Fitting an antibody to a DUF1858 protein

The target is a DUF1858 domain-containing protein from Thermotogae, or possibly one domain of it. The site is mostly helical, with acidic and hydrophobic side chains close together, and extends into a loop at the end of the chain.

Target sequence: MIEKITGQMALKQIIEMHSDLGEALSKMGFDTCCSKMSTLEDACKDKGKNLQLVLEKLNQIVDQLNLIESIEEKFKEKI

Starting antibody Fv: VH: QVQLVQSGAEVKKPGSSVKVSCKASGGTFSDYALHWVRQAPGQGLEWIGRIYPSDGDTNYNQKFKGRATITADKSTSTAYMELSSLRSEDTAVYYCARTLRPGGGAIKYWGQGTLVTVSS VL: QIQLTQSPSSLSASVGDRVTITCSASSSVEYIYWYQQKPGKAPKAWIYYTYILASGVPSRFSGSGSGTDYTLTISSLQPEDFATYYCQQRDYSPLTFGGGTKVEIK

In silico complex, binder last:
């Protein structure tokens, strides 16, 4: 289970949680190259982005990934 | 960021074998199921089988049992599919594909495909 | 083995039309997966677990169904939606695909 994204998390931390989160950050215009230690909140200020809207998009991805994981935990056979 | 890069196109004679490679990058290799799927010209998709590289566990479509062999090399993050006793109806684009999560799941990432042409 | 029968095999529709593609399974499955394929390209994951849109898939796409009868719906067809759509099941080995539905604009 992937935890909820917060504005206090570093970009590097979020990128390492799942590749889909890194792809989303990149599509939103965040610098996902190299080891970025900026928090999501600070990166939003630097890019002029609304933190709450970014969090909503990222946490929608988290919710979908967690739903998929709960579905797969119920499969009895490995295919 | 996840990429699957397959070996180049092949032209084969009936009765021979082909071995297609699939190199994974941009993520962990060994825990994800890697599938092989083919598509004959103008036709639909047909599952060949899959491997879990972590333990070497395989499952094959019975249609290909005895002719298809799927292997993986964890040290190079590369999977292979070998098809023997080739016939003209084996002419197809062969895809490798990886699941979206470790331990299985829906297929998400696809290689570019490898055209195998079997002609006499 | 689970046979998936897609209907129609092809269709032609206008931009803005509502398009529905069906996938009927020979016996009950829990989930259906959808792929979009454009000519000369690899398939792309489109809808997972019957309902879940893959990353980057427009919200005009939706999936529904249960048991043996599943659908992919495009609420307002766009020119970029020209493709062949395949359903797939993975509840039972071997994994099987539907025969495809080719969607043409006009």
């Amino acid at each position: 289970m992937i935890e909820k994204i917060t504005g206090q998390m570093a970009l590097k931390q979020i990128i390492e949680m799942h590749s889909d989160l890194g792809e989303a950050l990149s599509k939103m215009g965040f610098d996902t190259c190299c080891s970025k230690m900026s928090t999501l909140e600070d990166a939003c200020k630097d890019k002029g982005k609304n933190l709450q809207l970014v969090l909503e998009k990222l946490n929608q991805i988290v919710d979908q990934l967690n739903l998929i994981e709960s579905i797969e935990e119920k499969f009895k056979e490995k295919i | 960021q996840v990429q699957l890069v397959q070996s180049g196109a092949e032209v084969k004679k009936p009765g021979s074998s082909v071995k297609v490679s699939c190199k994974a990058s941009g993520g962990t290799f060994s825990d994800y199921a890697l599938h092989w799927v083919r598509q004959a010209p103008g036709q639909g998709l047909e599952w060949i089988g899959r491997i879990y590289p972590s333990d070497g566990d395989t499952n094959y479509n019975q249609k290909f049992k005895g002719r298809a062999t799927i292997t993986a090399d964890k040290s190079t993050s590369t999977a292979y599919m070998e098809l023997s006793s080739l016939r003209s109806e084996d002419t197809a684009v062969y895809y490798c594909a990886r699941t979206l999560r470790p331990g299985g799941g829906a297929i998400k990432y696809w290689g570019q495909g490898t055209l195998v042409t079997v002609s006499s | 083995q689970i046979q998936l029968t897609q209907s129609p095999s092809s269709l032609s529709a206008s931009v803005g039309d509502r398009v529905t593609i069906t996938c009927s399974a020979s016996s009950s499955v829990e989930y259906i997966y959808w792929y979009q394929q454009k000519p000369g390209k690899a398939p792309k994951a489109w809808i997972y677990y019957t309902y879940i849109l893959a990353s980057g898939v427009p919200s005009r796409f939706s999936g529904s169904g249960s048991g043996t009868d599943y659908t992919l719906t495009i609420s307002s067809l766009q020119p970029e939606d020209f493709a062949t759509y395949y359903c797939q099941q993975r509840d039972y080995s071997p994994l099987t695909f539907g025969g495809g539905t080719k969607v043409e604009i006009k």

Every structure and outcome here is a computational prediction, and none comes from an assay. Numbering is sequential along each chain. Antibody residues are marked heavy or light, and unmarked residues are the target's.

At the start, light Y31, light Y49 and light I52 cover a hydrophobic patch formed by L67, I68, I71 and F75, while salt bridges reach D20, E69, E72 and K78. Each mutant is built on and compared with the baseline, the best design so far.

Q: With light Y33A and light R90P, does the antibody become less sticky toward the target?

A: Yes, it is predicted to be less sticky, so both changes are dropped. Light position 33 loses a faint touch on F75, and light position 90 trades its salt bridge with E72 for a brush against I79. New contacts from heavy Q1 to E23 and heavy G103 to I79 apparently do not compensate.

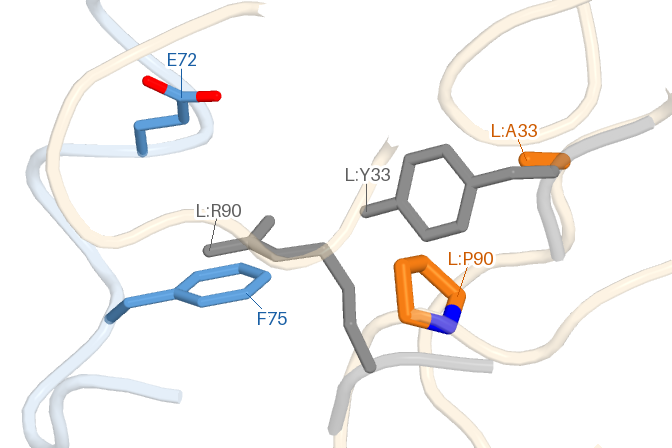
Light R90P and light Y33A, with old side chains in gray, new ones in orange, and target E72 and F75 in blue. These views use one predicted model apiece and draw its polar contacts as dashes; some don't hold up in repeat predictions, and the text doesn't count them.

Q: What are light Y31I and light D91V likely to do to binding?

A: Greatly diminish it, by prediction, and the baseline stays. Light Y31 lies against I71 and F75, whereas light D91 only grazes F75 and I79. The mutant cannot be placed reliably, so losing the aromatic ring is a plausible cause but an unproven one.

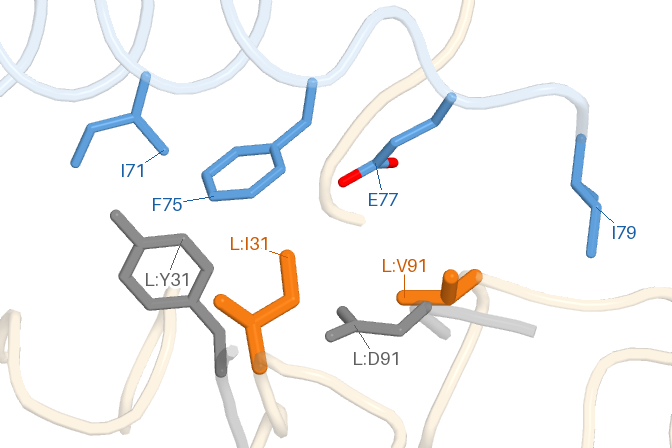
Light Y31I and light D91V near target I71, F75, E77 and I79.

Q: Would you estimate that heavy R101G with light R90L improves, impairs or maintains binding?

A: The pair impairs predicted binding and is discarded. Both arginines form salt bridges with E72, and heavy R101 also reaches E69. No dependable pose emerges. Glycine may leave too little side chain against the helix or loosen CDR-H3.

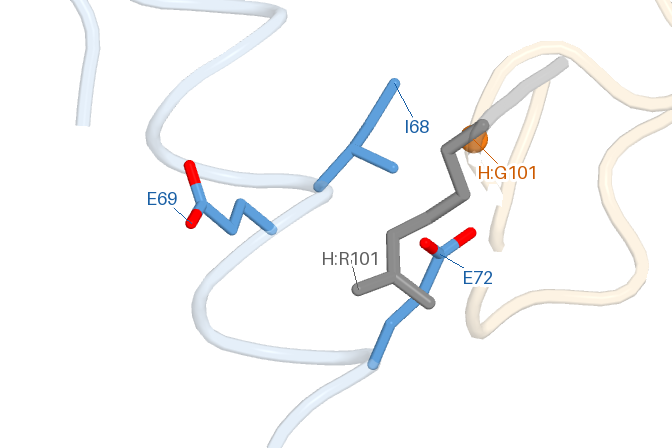
Heavy R101G beside target I68, E69 and E72.

Q: Does the mutant with heavy Y52L and heavy G103F retain less affinity than the baseline?

A: Yes, its computed affinity is lower, and neither change is kept. Heavy Y52 rests on K78, while heavy G103 has no lasting contact. Phenylalanine might crowd CDR-H3, but the mutant's placement is too uncertain to tell.

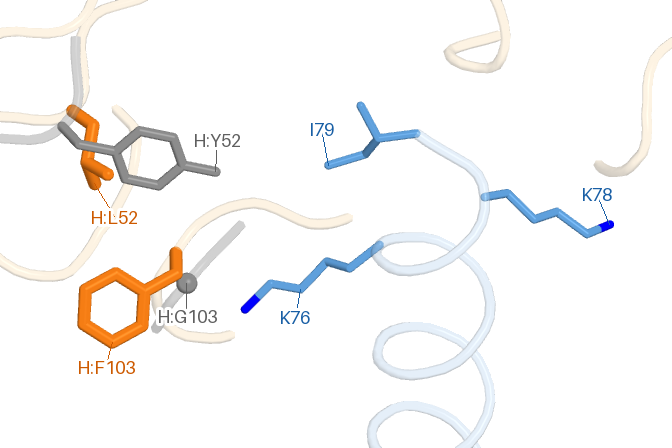
Heavy Y52L and heavy G103F near target K76, K78 and I79.

Q: Do heavy R50F and light Y31K make the antibody less sticky?

A: Yes, far less sticky in the prediction, so the baseline stands. Heavy R50 lies against I79 and light Y31 against I71 and F75, and their replacements yield no trustworthy pose. Both mutants that replace light Y31 fare very poorly, suggesting that this patch favors a broad ring, though neither isolates that change.

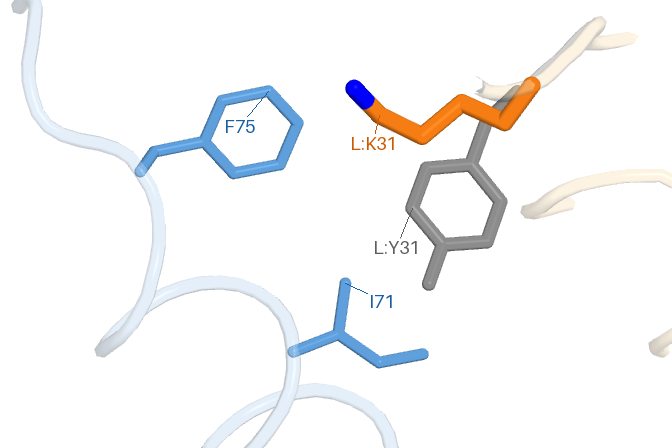
Light Y31K laid onto the earlier design's pose, with target I71 and F75.

Q: What is the likely effect of heavy Y52W with light R90L?

A: Little or none on predicted binding, and neither is adopted. The new side chains give up their predecessors' contacts with K78 and E72. The antibody shifts, losing the heavy D55 bridge to K78 but gaining packing that includes heavy L100 on L65. The light R90 salt bridge thus appears replaceable.

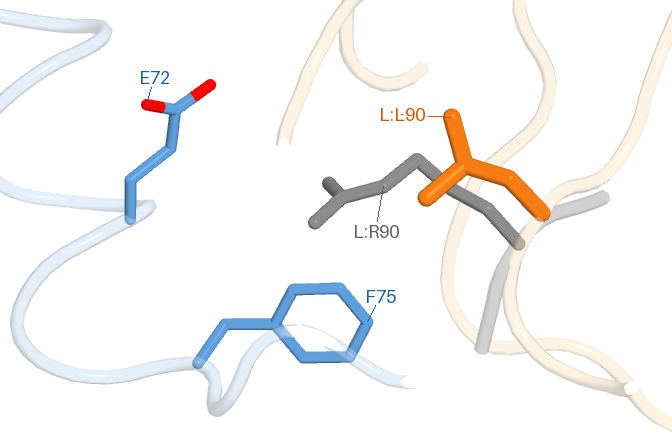
Light R90L beside target E72 and F75.

Q: Does light Y92H improve, impair or maintain binding?

A: It is expected to maintain it, leaving the baseline unchanged. Either ring only skims I79. The heavy D55 bridge to K78 disappears again, which suggests that it contributes little.

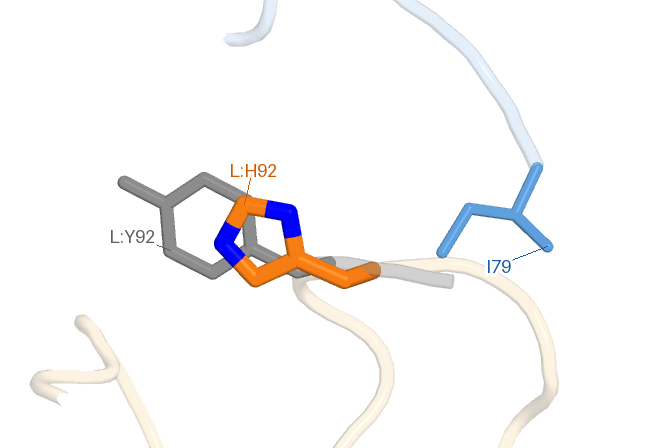
Light Y92H beside target I79.

Q: With light I52H and light R90K, is there less affinity than in the baseline?

A: No, modelled affinity is about the same, and the pair is set aside. Light position 52 keeps L67 but exchanges I68 for I71, and light K90 does not bridge to E72. As the pose moves, heavy L100 and heavy R101 gain packing along the helix, perhaps offsetting lost contacts with K78 and between light Y31 and I71.

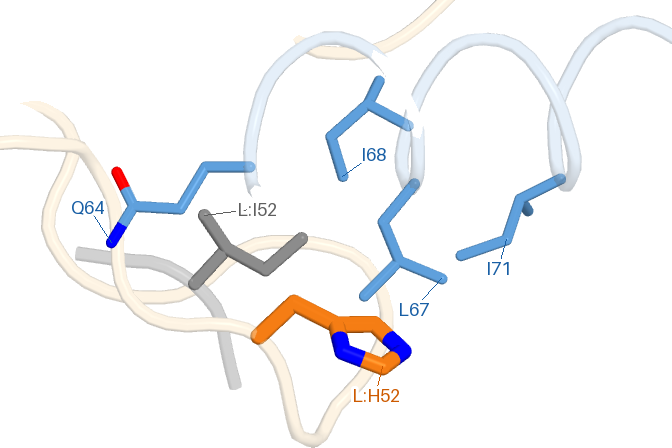
Light I52H among target Q64, L67, I68 and I71.

Q: Does heavy R101K leave the antibody less sticky?

A: Yes, predicted binding falls, so arginine stays. Heavy R101 pairs with E69 and E72 and leans on E72, while the lysine mutant finds no convincing pose. Positive charge alone is evidently insufficient here, and side-chain shape may matter.

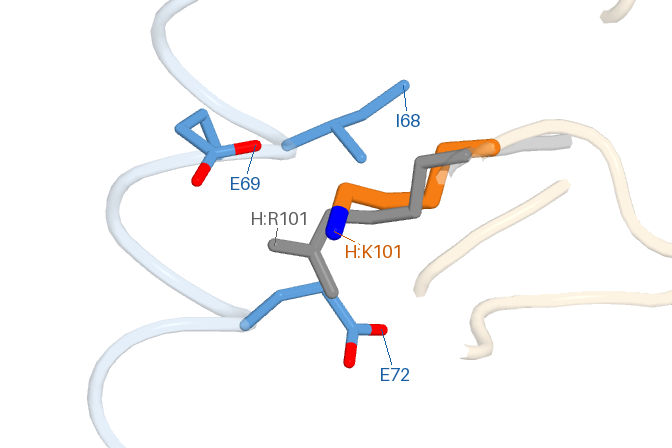
Heavy R101K beside target I68, E69 and E72.

Q: What is heavy G105I likely to do to binding?

A: Enhance it, according to the prediction, and this mutant becomes the baseline. Glycine hardly reaches E72, but isoleucine nestles against E72, F75 and K78 and makes a backbone hydrogen bond to E72. Its branched hydrocarbon probably fills unused space. Heavy W47 also meets I79 and heavy L100 meets H18, although the heavy D55 and light R90 salt bridges are lost.

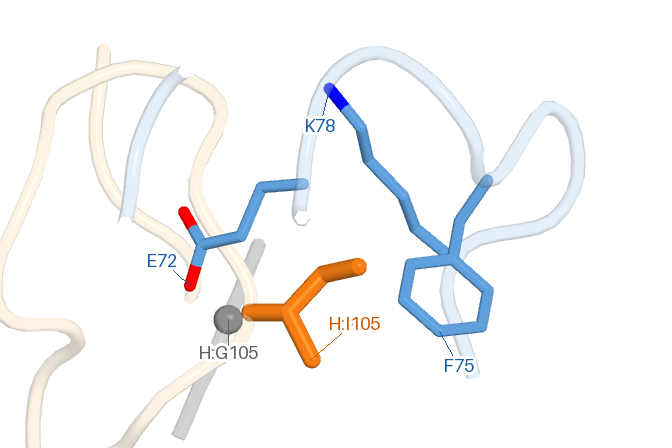
Heavy G105I among target E72, F75 and K78.

Q: Would heavy Y109H with light S55Y improve, impair or maintain binding?

A: The pair improves computed binding, and both changes carry forward. Heavy position 109 gives up a hydrogen bond to D20 for slight contact with S19. At light position 55, serine rests on D20, while tyrosine reaches A24 and I61. That nonpolar coverage may explain the gain, but the changes are not tested separately.

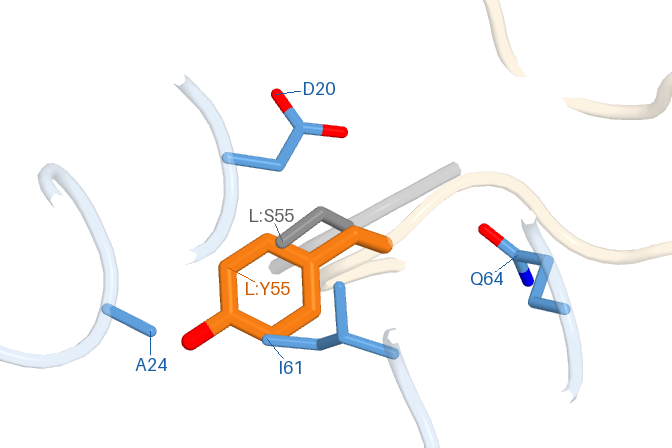
Light S55Y near target D20, A24, I61 and Q64.

Q: Does the mutant with light E30M and light I52V retain less affinity than the baseline?

A: Yes, it is predicted to retain less and is dropped. Light M30 settles on F75, which the glutamate only brushes. Light V52, however, keeps L67 while losing Q64 and I68, so valine may be too short to span the patch.

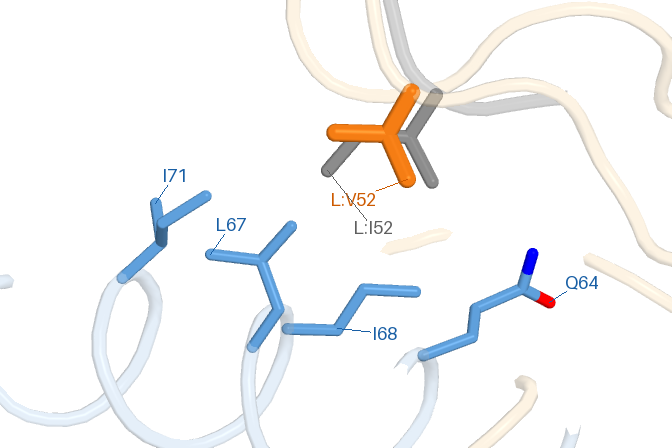
Light I52V among target Q64, L67, I68 and I71.

Q: With light I52L and light D91E, does the antibody become less sticky?

A: No, it is modelled as stickier, and both changes join the baseline. Light L52 holds L67 and I68 but no longer Q64, and either acid at light position 91 scarcely meets I79. Leucine may fit better, but the contacts do not explain the gain.

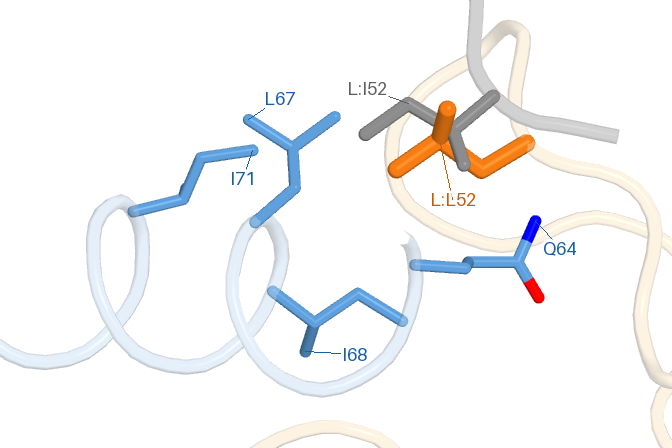
Light I52L among target Q64, L67, I68 and I71.

Q: What is light S93N likely to do?

A: Essentially nothing to predicted binding, so serine remains. Both small polar side chains sit against I79, with no evident advantage to either.

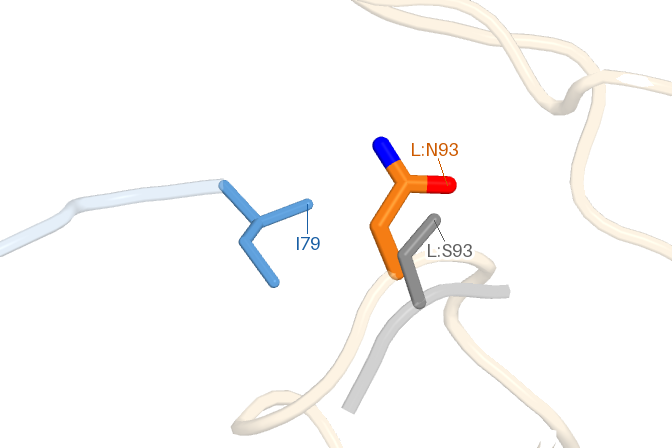
Light S93N beside target I79.

Q: Would you expect heavy R101L with light R90K to improve, impair or maintain binding?

A: Predicted binding improves, and both changes are kept. Heavy L101 loses the salt bridges to E69 and E72 but preserves packing on I68 and E69, while light position 90 still only grazes I79. Leucine may supply that packing without the cost of burying a charge. The lysine and glycine tried at heavy position 101 belong to an earlier baseline, so context may also matter, and light R90K could share the credit.

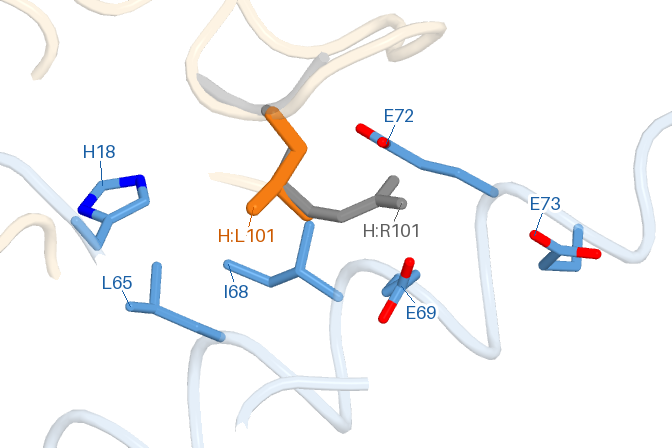
Heavy R101L near target H18, L65, I68, E69, E72 and E73.

The best design overall combines heavy R101L, heavy G105I and heavy Y109H with light I52L, light S55Y, light R90K and light D91E. It is predicted to bind far better than the start, and its interface is modelled with confidence.

Final sequence: VH: QVQLVQSGAEVKKPGSSVKVSCKASGGTFSDYALHWVRQAPGQGLEWIGRIYPSDGDTNYNQKFKGRATITADKSTSTAYMELSSLRSEDTAVYYCARTLLPGGIAIKHWGQGTLVTVSS VL: QIQLTQSPSSLSASVGDRVTITCSASSSVEYIYWYQQKPGKAPKAWIYYTYLLAYGVPSRFSGSGSGTDYTLTISSLQPEDFATYYCQQKEYSPLTFGGGTKVEIK

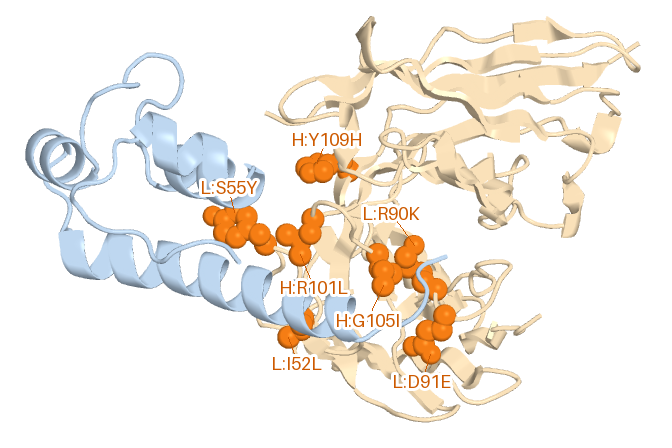
The final complex, with the target in pale blue, the antibody in pale orange, and side chains that differ from the start as orange spheres.

For this target, the predictions favor aromatic and aliphatic coverage from L65 to F75. That means tyrosine rings at light positions 31 and 49, leucine at light position 52 and heavy positions 100 and 101, and isoleucine at heavy position 105, the only gain traced to a single change. Light Y55 extends the coverage toward A24 and I61, while heavy W47, heavy R50, light S93 and light L95 surround I79.

Polar groups still need partners. E72 takes hydrogen bonds from light Y49 and the CDR-H3 backbone, and heavy K108 pairs with D20, but the other starting salt bridges appear dispensable when packing is good. The predictions disfavor lysine at heavy position 101. On the weaker evidence of paired changes, they also disfavor glycine there, valine at light position 52 and, above all, removing the ring of light Y31.